# Mutating an antibody against a Bacillales SCP2 domain protein

The target is an SCP2 domain-containing protein from Bacillales, possibly a single domain of it. The binder, an antibody Fv, sits against a helical stretch near the target's N-terminus and the neighboring strands. All structures and binding effects described here are computed, and none has been measured.

Target sequence: MGNPLNALSLDEIWAKIGQELEAKPEPIQDEHIRYEFIIDEKGEVTRWQLLLDKGRAEIFPGIAGEPACTLELSGKHFRKLLTGDLNSMAAFMTGKLKVFGNVGFALKLENLLKEYQFTG

Starting design: VH: QVQLQQSGAELVKPGASVKLSCTPSGFKSTYYIIQWVKQRPEQGLEWIGRIFLKFGISKYDPKFQGKATITADTSSNTAYLQLSSLTSEDTAVYYCASSSPSIDNFNAMSYWGQGTTVTVSS VL: DIEMTQSPSSLGVSVGEKVTMSCKSSQNILDDDDDELLRAWYQQKPGQSPKLLIYWASNRYSGVPDRFTGTGSGTDFTLTISSVKAEDLAVYYCQQNYNGVFTFGAGTKLELK

The two are predicted to dock like this:
């Protein structure tokens, strides 16, 4: 069975992210940070923001505030990031994952995502 | 426990517009999708489109572009399907359906409303 | 446009028979090797809303009897009822979801011989 995120649109994936963060707030209890994602989905570029604030998560399509960290990647690589199948260091070194702002926050985000199962 | 309550039957004239509603209840998550499906008498199911209520983002089957407008009102937690320039081809039962949060990673329509019958007659 | 070809359009059966119906997606959705196609089956009895039977091609939805089996991958998938009961007489629809766009098959009507 393939990766179910490949069959989902970005907004469906973001809804899944929101649902998982709502269901399991413990990994984000100590967070106070806004991430931005610039995602190139087969030529269509969209922005999404994720606000993590002490156990609460809020997702914004578009720009809603000043992010501490912006990640720019393709929709394909975004899906791999969520499933843990993206070699983030290799993607960063080859420019497939661009990070603006504090790179340490991007690493923290990657570790945070490992606490969730977005495919199941 | 999850329910999708749809608005009542409509009898409308050709050329008019109609706005149907769908009000979900009993969902545990605030992140869910409302989808609209058309079924003409004695015929199959046709997907019209869908909306994420929280995001206000909608998508349509290309053949319904210009015919259907899907919107939401977050204050009333209600999705709407507006059909414009009605013809006899629009006479159908219109269902709303939702992808369940408990299985939404597969995006299947787990919950269905009771349907709203729209009859277009002169 | 993504099309679903569902066959047969109707199928006469006796109670206790094994039945199989199938769906095939158009080739347009196979242009990207990394894409996945979510497949579902729905049952609709006269005067009722459709009900979900199978999702992700082979997973039974909660409460669906084990006589219903979905199989297949890629562009082709089937629904099998191992031993038909009277309550299974209905129209069955396949459905796929690709990138948020849903497509239904035309339906297979299961009726008594």
């Amino acid at each position: 069975m393939g990766n179910p995120l490949n069959a989902l649109s970005l907004d469906e994936i973001w809804a899944k992210i929101g649902q998982e963060l709502e269901a399991k707030p413990e990994p984000i209890q100590d967070e106070h940070i806004r991430y931005e994602f610039i995602i190139d989905e087969k030529g269509e570029v969209t922005r999404w923001q994720l606000l993590l604030d002490k156990g609460r998560a809020e997702i914004f399509p578009g720009i809603a505030g000043e992010p501490a960290c912006t990640l720019e990647l393709s929709g394909k690589h975004f899906r791999k990031l969520l499933t843990g199948d993206l070699n983030s260091m290799a993607a960063f070194m080859t420019g497939k994952l661009k990070v603006f702002g504090n790179v340490g926050f991007a690493l923290k985000l990657e570790n945070l995502l490992k606490e969730y199962q977005f495919t199941g | 426990q999850v329910q999708l309550q749809q608005s009542g039957a409509e009898l409308v004239k050709p050329g008019a517009s109609v706005k149907l509603s769908c009000t979900p209840s009993g969902f545990k998550s605030t992140y869910y999708i409302i989808q609209w499906v058309k079924q003409r008498p004695e015929q199959g199911l046709e997907w019209i489109g869908r909306i994420f209520l929280k995001f206000g983002i909608s998508k349509y089957d290309p053949k319904f572009q210009g015919k259907a407008t899907i919107t939401a009102d977050t204050s009333s937690n209600t999705a709407y399907l507006q059909l414009s320039s009605l013809t006899s081809e629009d006479t159908a039962v219109y269902y709303c359906a939702s992808s369940s949060p408990s299985i939404d990673n597969f995006n299947a329509m787990s919950y269905w409303g009771q349907g709203t019958t729209v009859t277009v007659s002169s | 446009d993504i099309e679903m070809t569902q066959s047969p359009s109707s199928l006469g059966v006796s109670v206790g028979e094994k039945v199989t119906m199938s769906c095939k997606s158009s080739q347009n959705i196979l242009d990207d090797d990394d894409d996945e196609l979510l497949r579902a089956w729905y049952q609709q009895k006269p005067g009722q809303s459709p009900k979900l039977l199978i999702y992700w091609a082979s997973n039974r939805y909660s409460g669906v009897p084990d006589r219903f089996t979905g199989t297949g991958s890629g562009t082709d998938f089937t629904l099998t009822i191992s031993s038909v009961k009277a309550e299974d007489l209905a129209v069955y629809y396949c459905q796929q979801n690709y990138n948020g766009v849903f497509t239904f098959g035309a339906g297979t009507k299961l009726e008594l011989k």

Numbering is sequential along each chain. The site combines acidic target residues (D11, E12, E22), small ones that leave room for a ring (A15, G18), and a hydrophobic strand patch (W48, I59, P61). Each variant is built on and compared with the incumbent, the best design so far.

## Heavy-chain Y31R + R50S

This variant is predicted to bind far worse and is dropped. In the starting design, heavy-chain Y31 in CDR-H1 lies over target A15, G18, Q19, E22 and I59. Heavy-chain R50 in CDR-H2 forms salt bridges with target D11 and E12 and a hydrogen bond with S9.

The variant has no reliable placement on the target. Replacing the ring with a charge or removing the salt bridges could be responsible, but the effects cannot be separated.

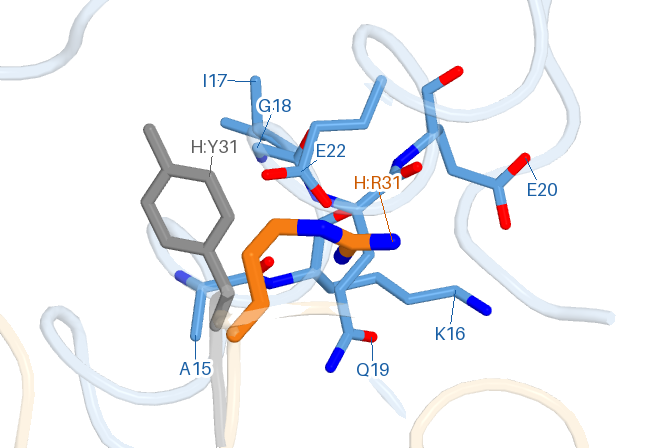
Heavy-chain Y31R overlaid on the earlier pose, with the old side chain gray, the new one orange and target residues including A15, Q19 and E22 blue. Here and below, any dashes link polar atoms that lie close in one sampled model; only those that persist from model to model count as bonds in the text.

## Heavy-chain F55P + N105T

The pair comes out ahead in the prediction and becomes the incumbent. Heavy-chain F55 in CDR-H2 covers target W14, A15, W48, I59 and P61, whereas proline keeps only P61. In CDR-H3, N105T gives up glancing contact with target L8 and K16.

Elsewhere, heavy-chain I103 gains target P4 and L8, heavy-chain Y31 trades target A15 for a hydrogen bond to the A57 backbone, and heavy-chain R50 loses target S9. The benefit may come from the loops resettling, though neither mutation can be credited alone.

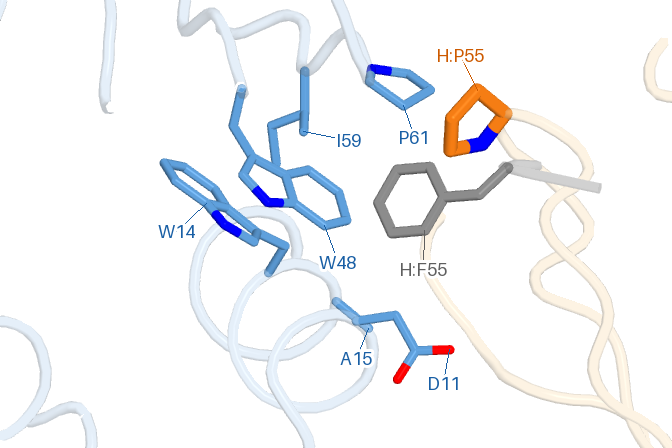
Heavy-chain F55P beside target W14, A15, W48, I59 and P61.

## Heavy-chain Y31N

Predicted binding is far worse, so tyrosine stays. Heavy-chain Y31 rests against target G18, Q19 and E22, with hydrogen bonds to Q19 and the A57 backbone. The smaller, polar asparagine yields no dependable complex. Lost packing may matter in this incumbent, but there are no new contacts to confirm that.

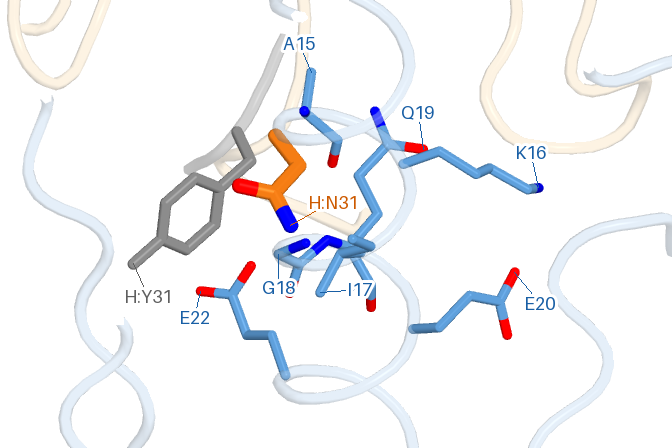
Heavy-chain Y31N overlaid on the earlier pose near target G18, Q19 and E22.

## Heavy-chain I57K + F106K

This variant falls far behind in the prediction and is discarded. Heavy-chain I57 in CDR-H2 meets target W48 and P61, while heavy-chain F106 in CDR-H3 nestles among target L8, E12, A15, K16 and Q19. With both lysines, the antibody's position becomes uncertain. Burying a charge at either spot is plausibly costly, even with target acids nearby.

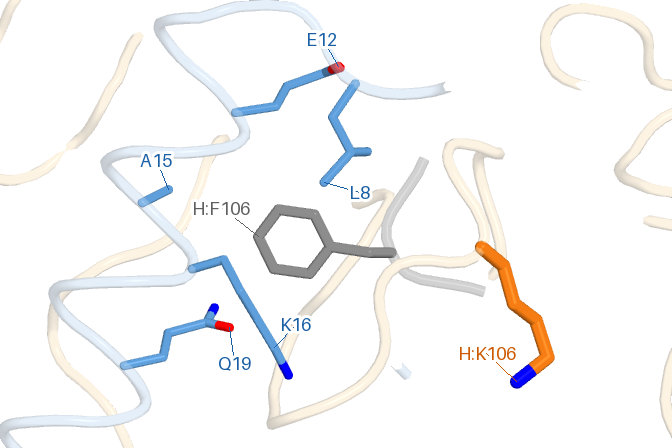
Heavy-chain F106K among target L8, E12, A15, K16 and Q19.

## Light-chain F102Y

The prediction is essentially unchanged, and the incumbent stands. Light-chain F102 in CDR-L3 only grazes target E12. Tyrosine adds a hydroxyl and hydrogen-bonds to it, and heavy-chain R50 regains target S9. These bonds may merely replace ones otherwise made with water.

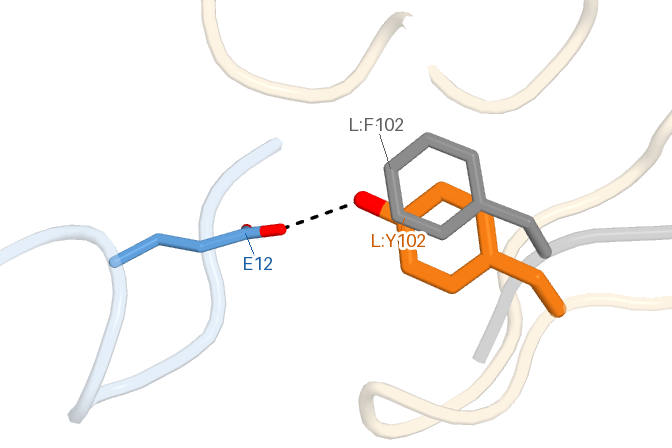
Light-chain F102Y next to target E12.

## Heavy-chain F106K + light-chain D31Y

The combination is predicted to bind far worse and is not kept. Again no trustworthy complex emerges. Light-chain D31 in CDR-L1 has no lasting target contact to lose, whereas heavy-chain F106 is extensively packed. Both variants containing F106K fare badly, which points toward the lost phenylalanine without isolating it.

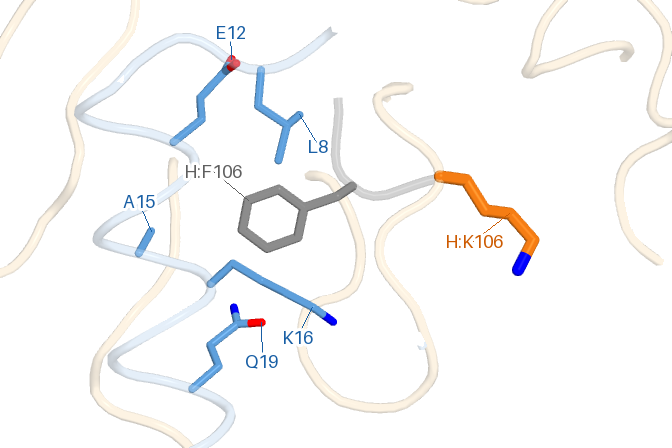
Heavy-chain F106K overlaid on the earlier pose among target L8, E12, A15, K16 and Q19.

## Light-chain D31Y + E36I

This variant is predicted to bind better and takes over as incumbent. Neither original CDR-L1 residue holds a consistent target contact. Now light-chain Y31 brushes target K42, and light-chain I36 lies against target M1. The heavy chain also gains contacts: Y31 with target A15, R50 with target S9 and I57 with target D11.

Added hydrophobic contact and less negative charge facing an acidic site could both help. D31Y is tolerated here, which further implicates heavy-chain F106K in the previous result.

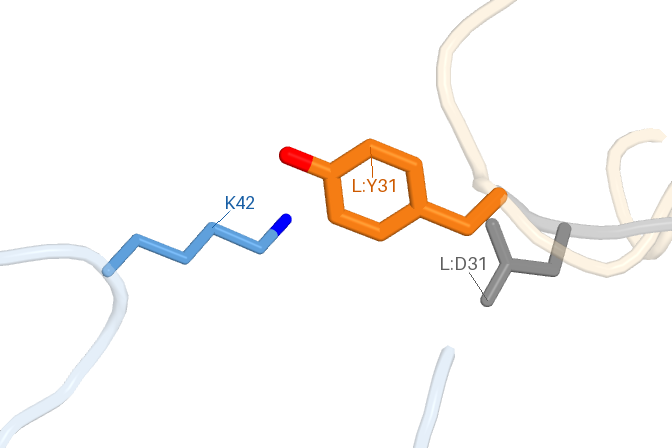
Light-chain D31Y near target K42.

## Light-chain I36N

Asparagine comes out behind in the prediction, so isoleucine remains. The contact with target M1 disappears, as does the bond from heavy-chain R50 to target S9. This single mutation suggests that a hydrophobic side chain at light-chain position 36 is useful in itself.

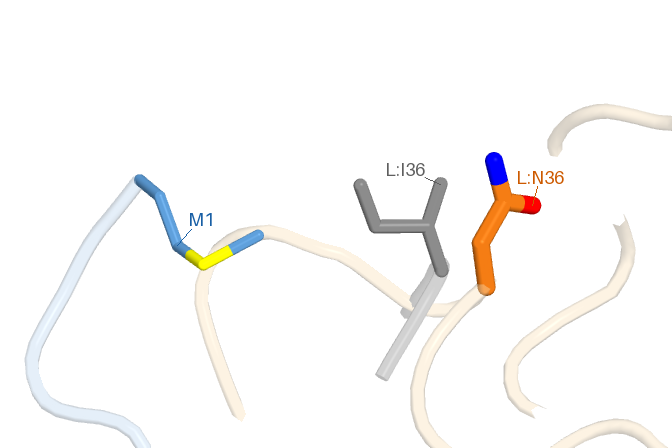
Light-chain I36N near target M1.

## Heavy-chain T30P

The variant is predicted to bind worse and is set aside. Heavy-chain T30 in CDR-H1 hydrogen-bonds to target E22 through both backbone and side chain, while proline only skims it. Proline has neither a backbone NH nor a hydroxyl to offer the carboxylate, which probably explains the loss.

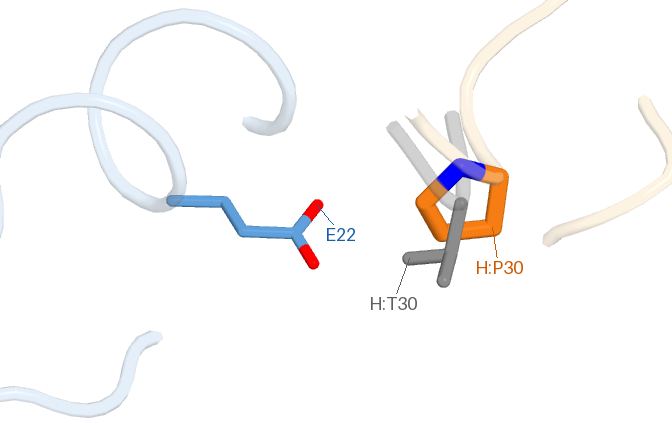
Heavy-chain T30P beside target E22.

## Heavy-chain I57R + light-chain G100Y

Together these come out behind in the prediction, and neither is kept. Heavy-chain R57 forms a salt bridge with target D11 and retains P61 but loses W48. Light-chain Y100 in CDR-L3 contacts target L8 and S9 and hydrogen-bonds to the L8 backbone, where glycine hardly reaches the target.

However, heavy-chain R50 and K59 both lose their salt bridges to target D11, and R50 also loses target S9. The new arginine may simply displace existing partners, although the tyrosine could share the blame.

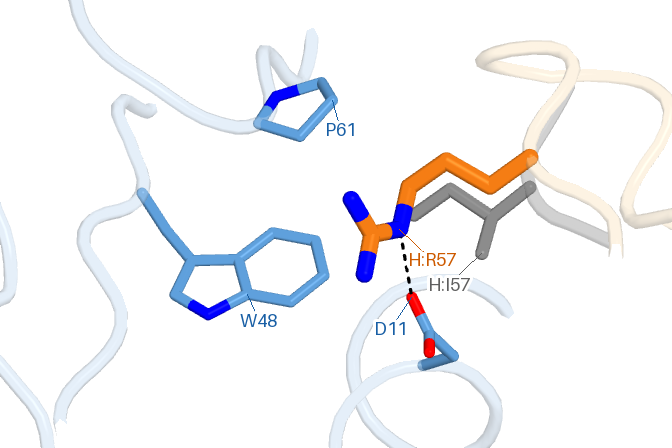
Heavy-chain I57R with target D11, W48 and P61.

## Heavy-chain I33F

This mutation is predicted to bind better, giving a new incumbent. Heavy-chain I33 in CDR-H1 makes no persistent target contact, but phenylalanine reaches target D11, E12 and A15. Heavy-chain S29 gains target Q19 and heavy-chain Y31 gains target I59, while a few contacts elsewhere lapse.

The larger ring probably fills unused space against the helix. Even acidic residues offer carbon surfaces for such packing.

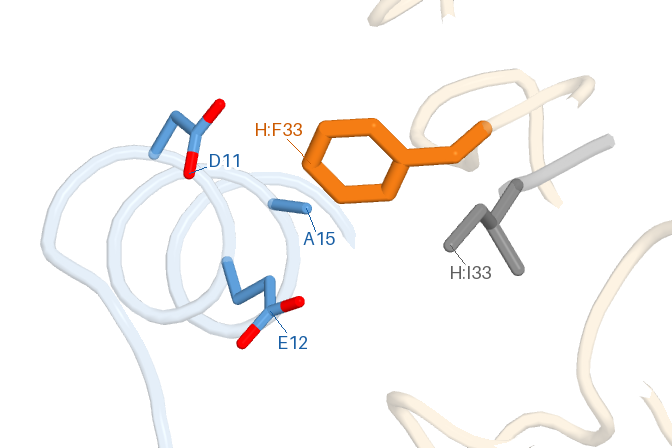
Heavy-chain I33F beside target D11, E12 and A15.

## Heavy-chain N107S + light-chain N99D

The pair comes out level in the prediction and is not adopted. Heavy-chain N107 in CDR-H3 hydrogen-bonds to the target A7 backbone and leans on E12, whereas serine hydrogen-bonds to E12. In CDR-L3, N99D exchanges faint contact with target S9 and E44 for a negative charge near target E41. Small gains and losses may cancel.

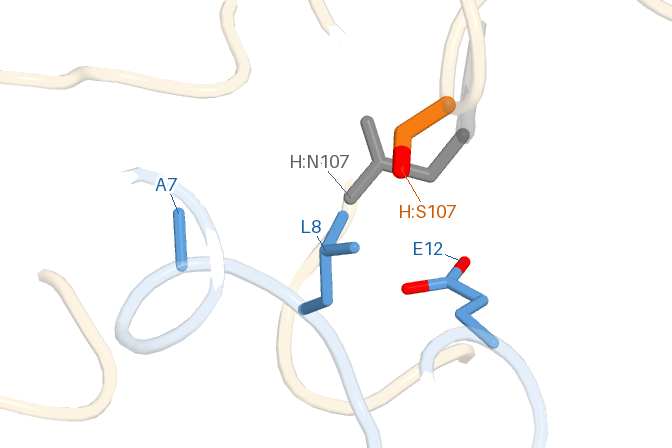
Heavy-chain N107S near target A7, L8 and E12.

## Heavy-chain P101S + light-chain N99D

Predicted binding is about the same, leaving the incumbent in place. Heavy-chain position 101 in CDR-H3 hydrogen-bonds to target K16 through its backbone with either residue, which may explain the tolerance. Light-chain D99 again approaches target E41 without an evident net penalty.

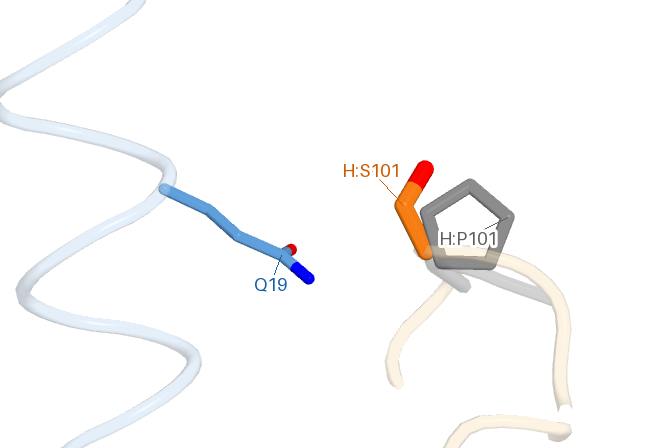
Heavy-chain P101S near target Q19.

## Heavy-chain Y31S + light-chain Y31K

This variant roughly ties in the prediction, and both tyrosines stay. Light-chain K31 brushes target K42 as tyrosine does. Heavy-chain S31 gives up target E22, A57 and I59 but keeps G18 and Q19 and hydrogen-bonds to the A15 backbone. Heavy-chain P55 picks up target I59.

A ring at heavy-chain position 31 is therefore not always needed. Serine may fit the helix where asparagine cannot, or mutations acquired since, such as heavy-chain I33F, may cushion the loss.

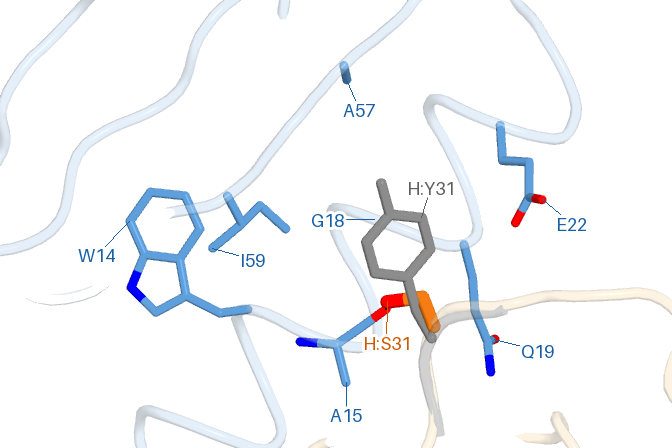
Heavy-chain Y31S with target A15, G18, Q19, E22, A57 and I59.

## Light-chain F102Y, repeated

On the present incumbent, this mutation again makes no clear predicted difference and is left out. Tyrosine hydrogen-bonds to target E12 as before, heavy-chain N107 gains target L8, and light-chain L37 gains target M1. Extra contacts alone do not guarantee a better prediction.

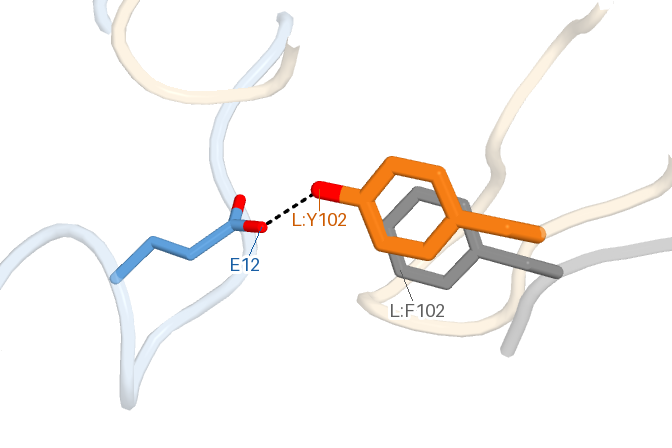
Light-chain F102Y beside target E12.

## The best design

The best design carries heavy-chain I33F + F55P + N105T and light-chain D31Y + E36I. It is predicted to bind far better than the start, with a confidently modelled interface.

Final design: VH: QVQLQQSGAELVKPGASVKLSCTPSGFKSTYYFIQWVKQRPEQGLEWIGRIFLKPGISKYDPKFQGKATITADTSSNTAYLQLSSLTSEDTAVYYCASSSPSIDTFNAMSYWGQGTTVTVSS VL: DIEMTQSPSSLGVSVGEKVTMSCKSSQNILYDDDDILLRAWYQQKPGQSPKLLIYWASNRYSGVPDRFTGTGSGTDFTLTISSVKAEDLAVYYCQQNYNGVFTFGAGTKLELK

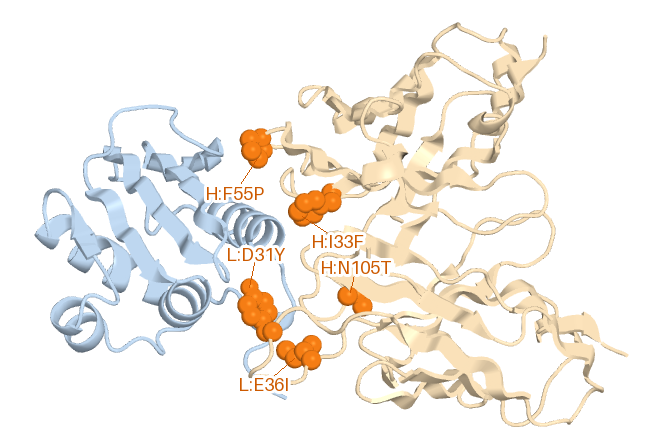
The whole final complex, with the target pale blue, the binder pale orange and side chains that differ from the start as orange spheres.

## What this target wants from a binder

The predictions favor aromatic packing against the target helix around A15, supplied by heavy-chain F33, F52 and F106. Heavy-chain Y31 extends that cover toward target Q19, with serine tolerated in one later variant. Polar contacts flank this core: heavy-chain R50 pairs with target D11 and E12, and heavy-chain S29 and T30 hydrogen-bond to target E22.

At the edges, the favored side chains are hydrophobic. Heavy-chain I57 meets target W48 and P61, heavy-chain I103 meets target P4, L8 and the C-terminus, and light-chain I36 meets target M1 or, in the best design, A7.

The predictions argue against proline at heavy-chain position 30 and asparagine at heavy-chain 31 or light-chain 36. On the weaker evidence of paired mutations, they also disfavor positive charges at heavy-chain 31, 57 and 106, and the removal of heavy-chain R50. Additional hydrogen bonds to target E12 bring no clear predicted gain.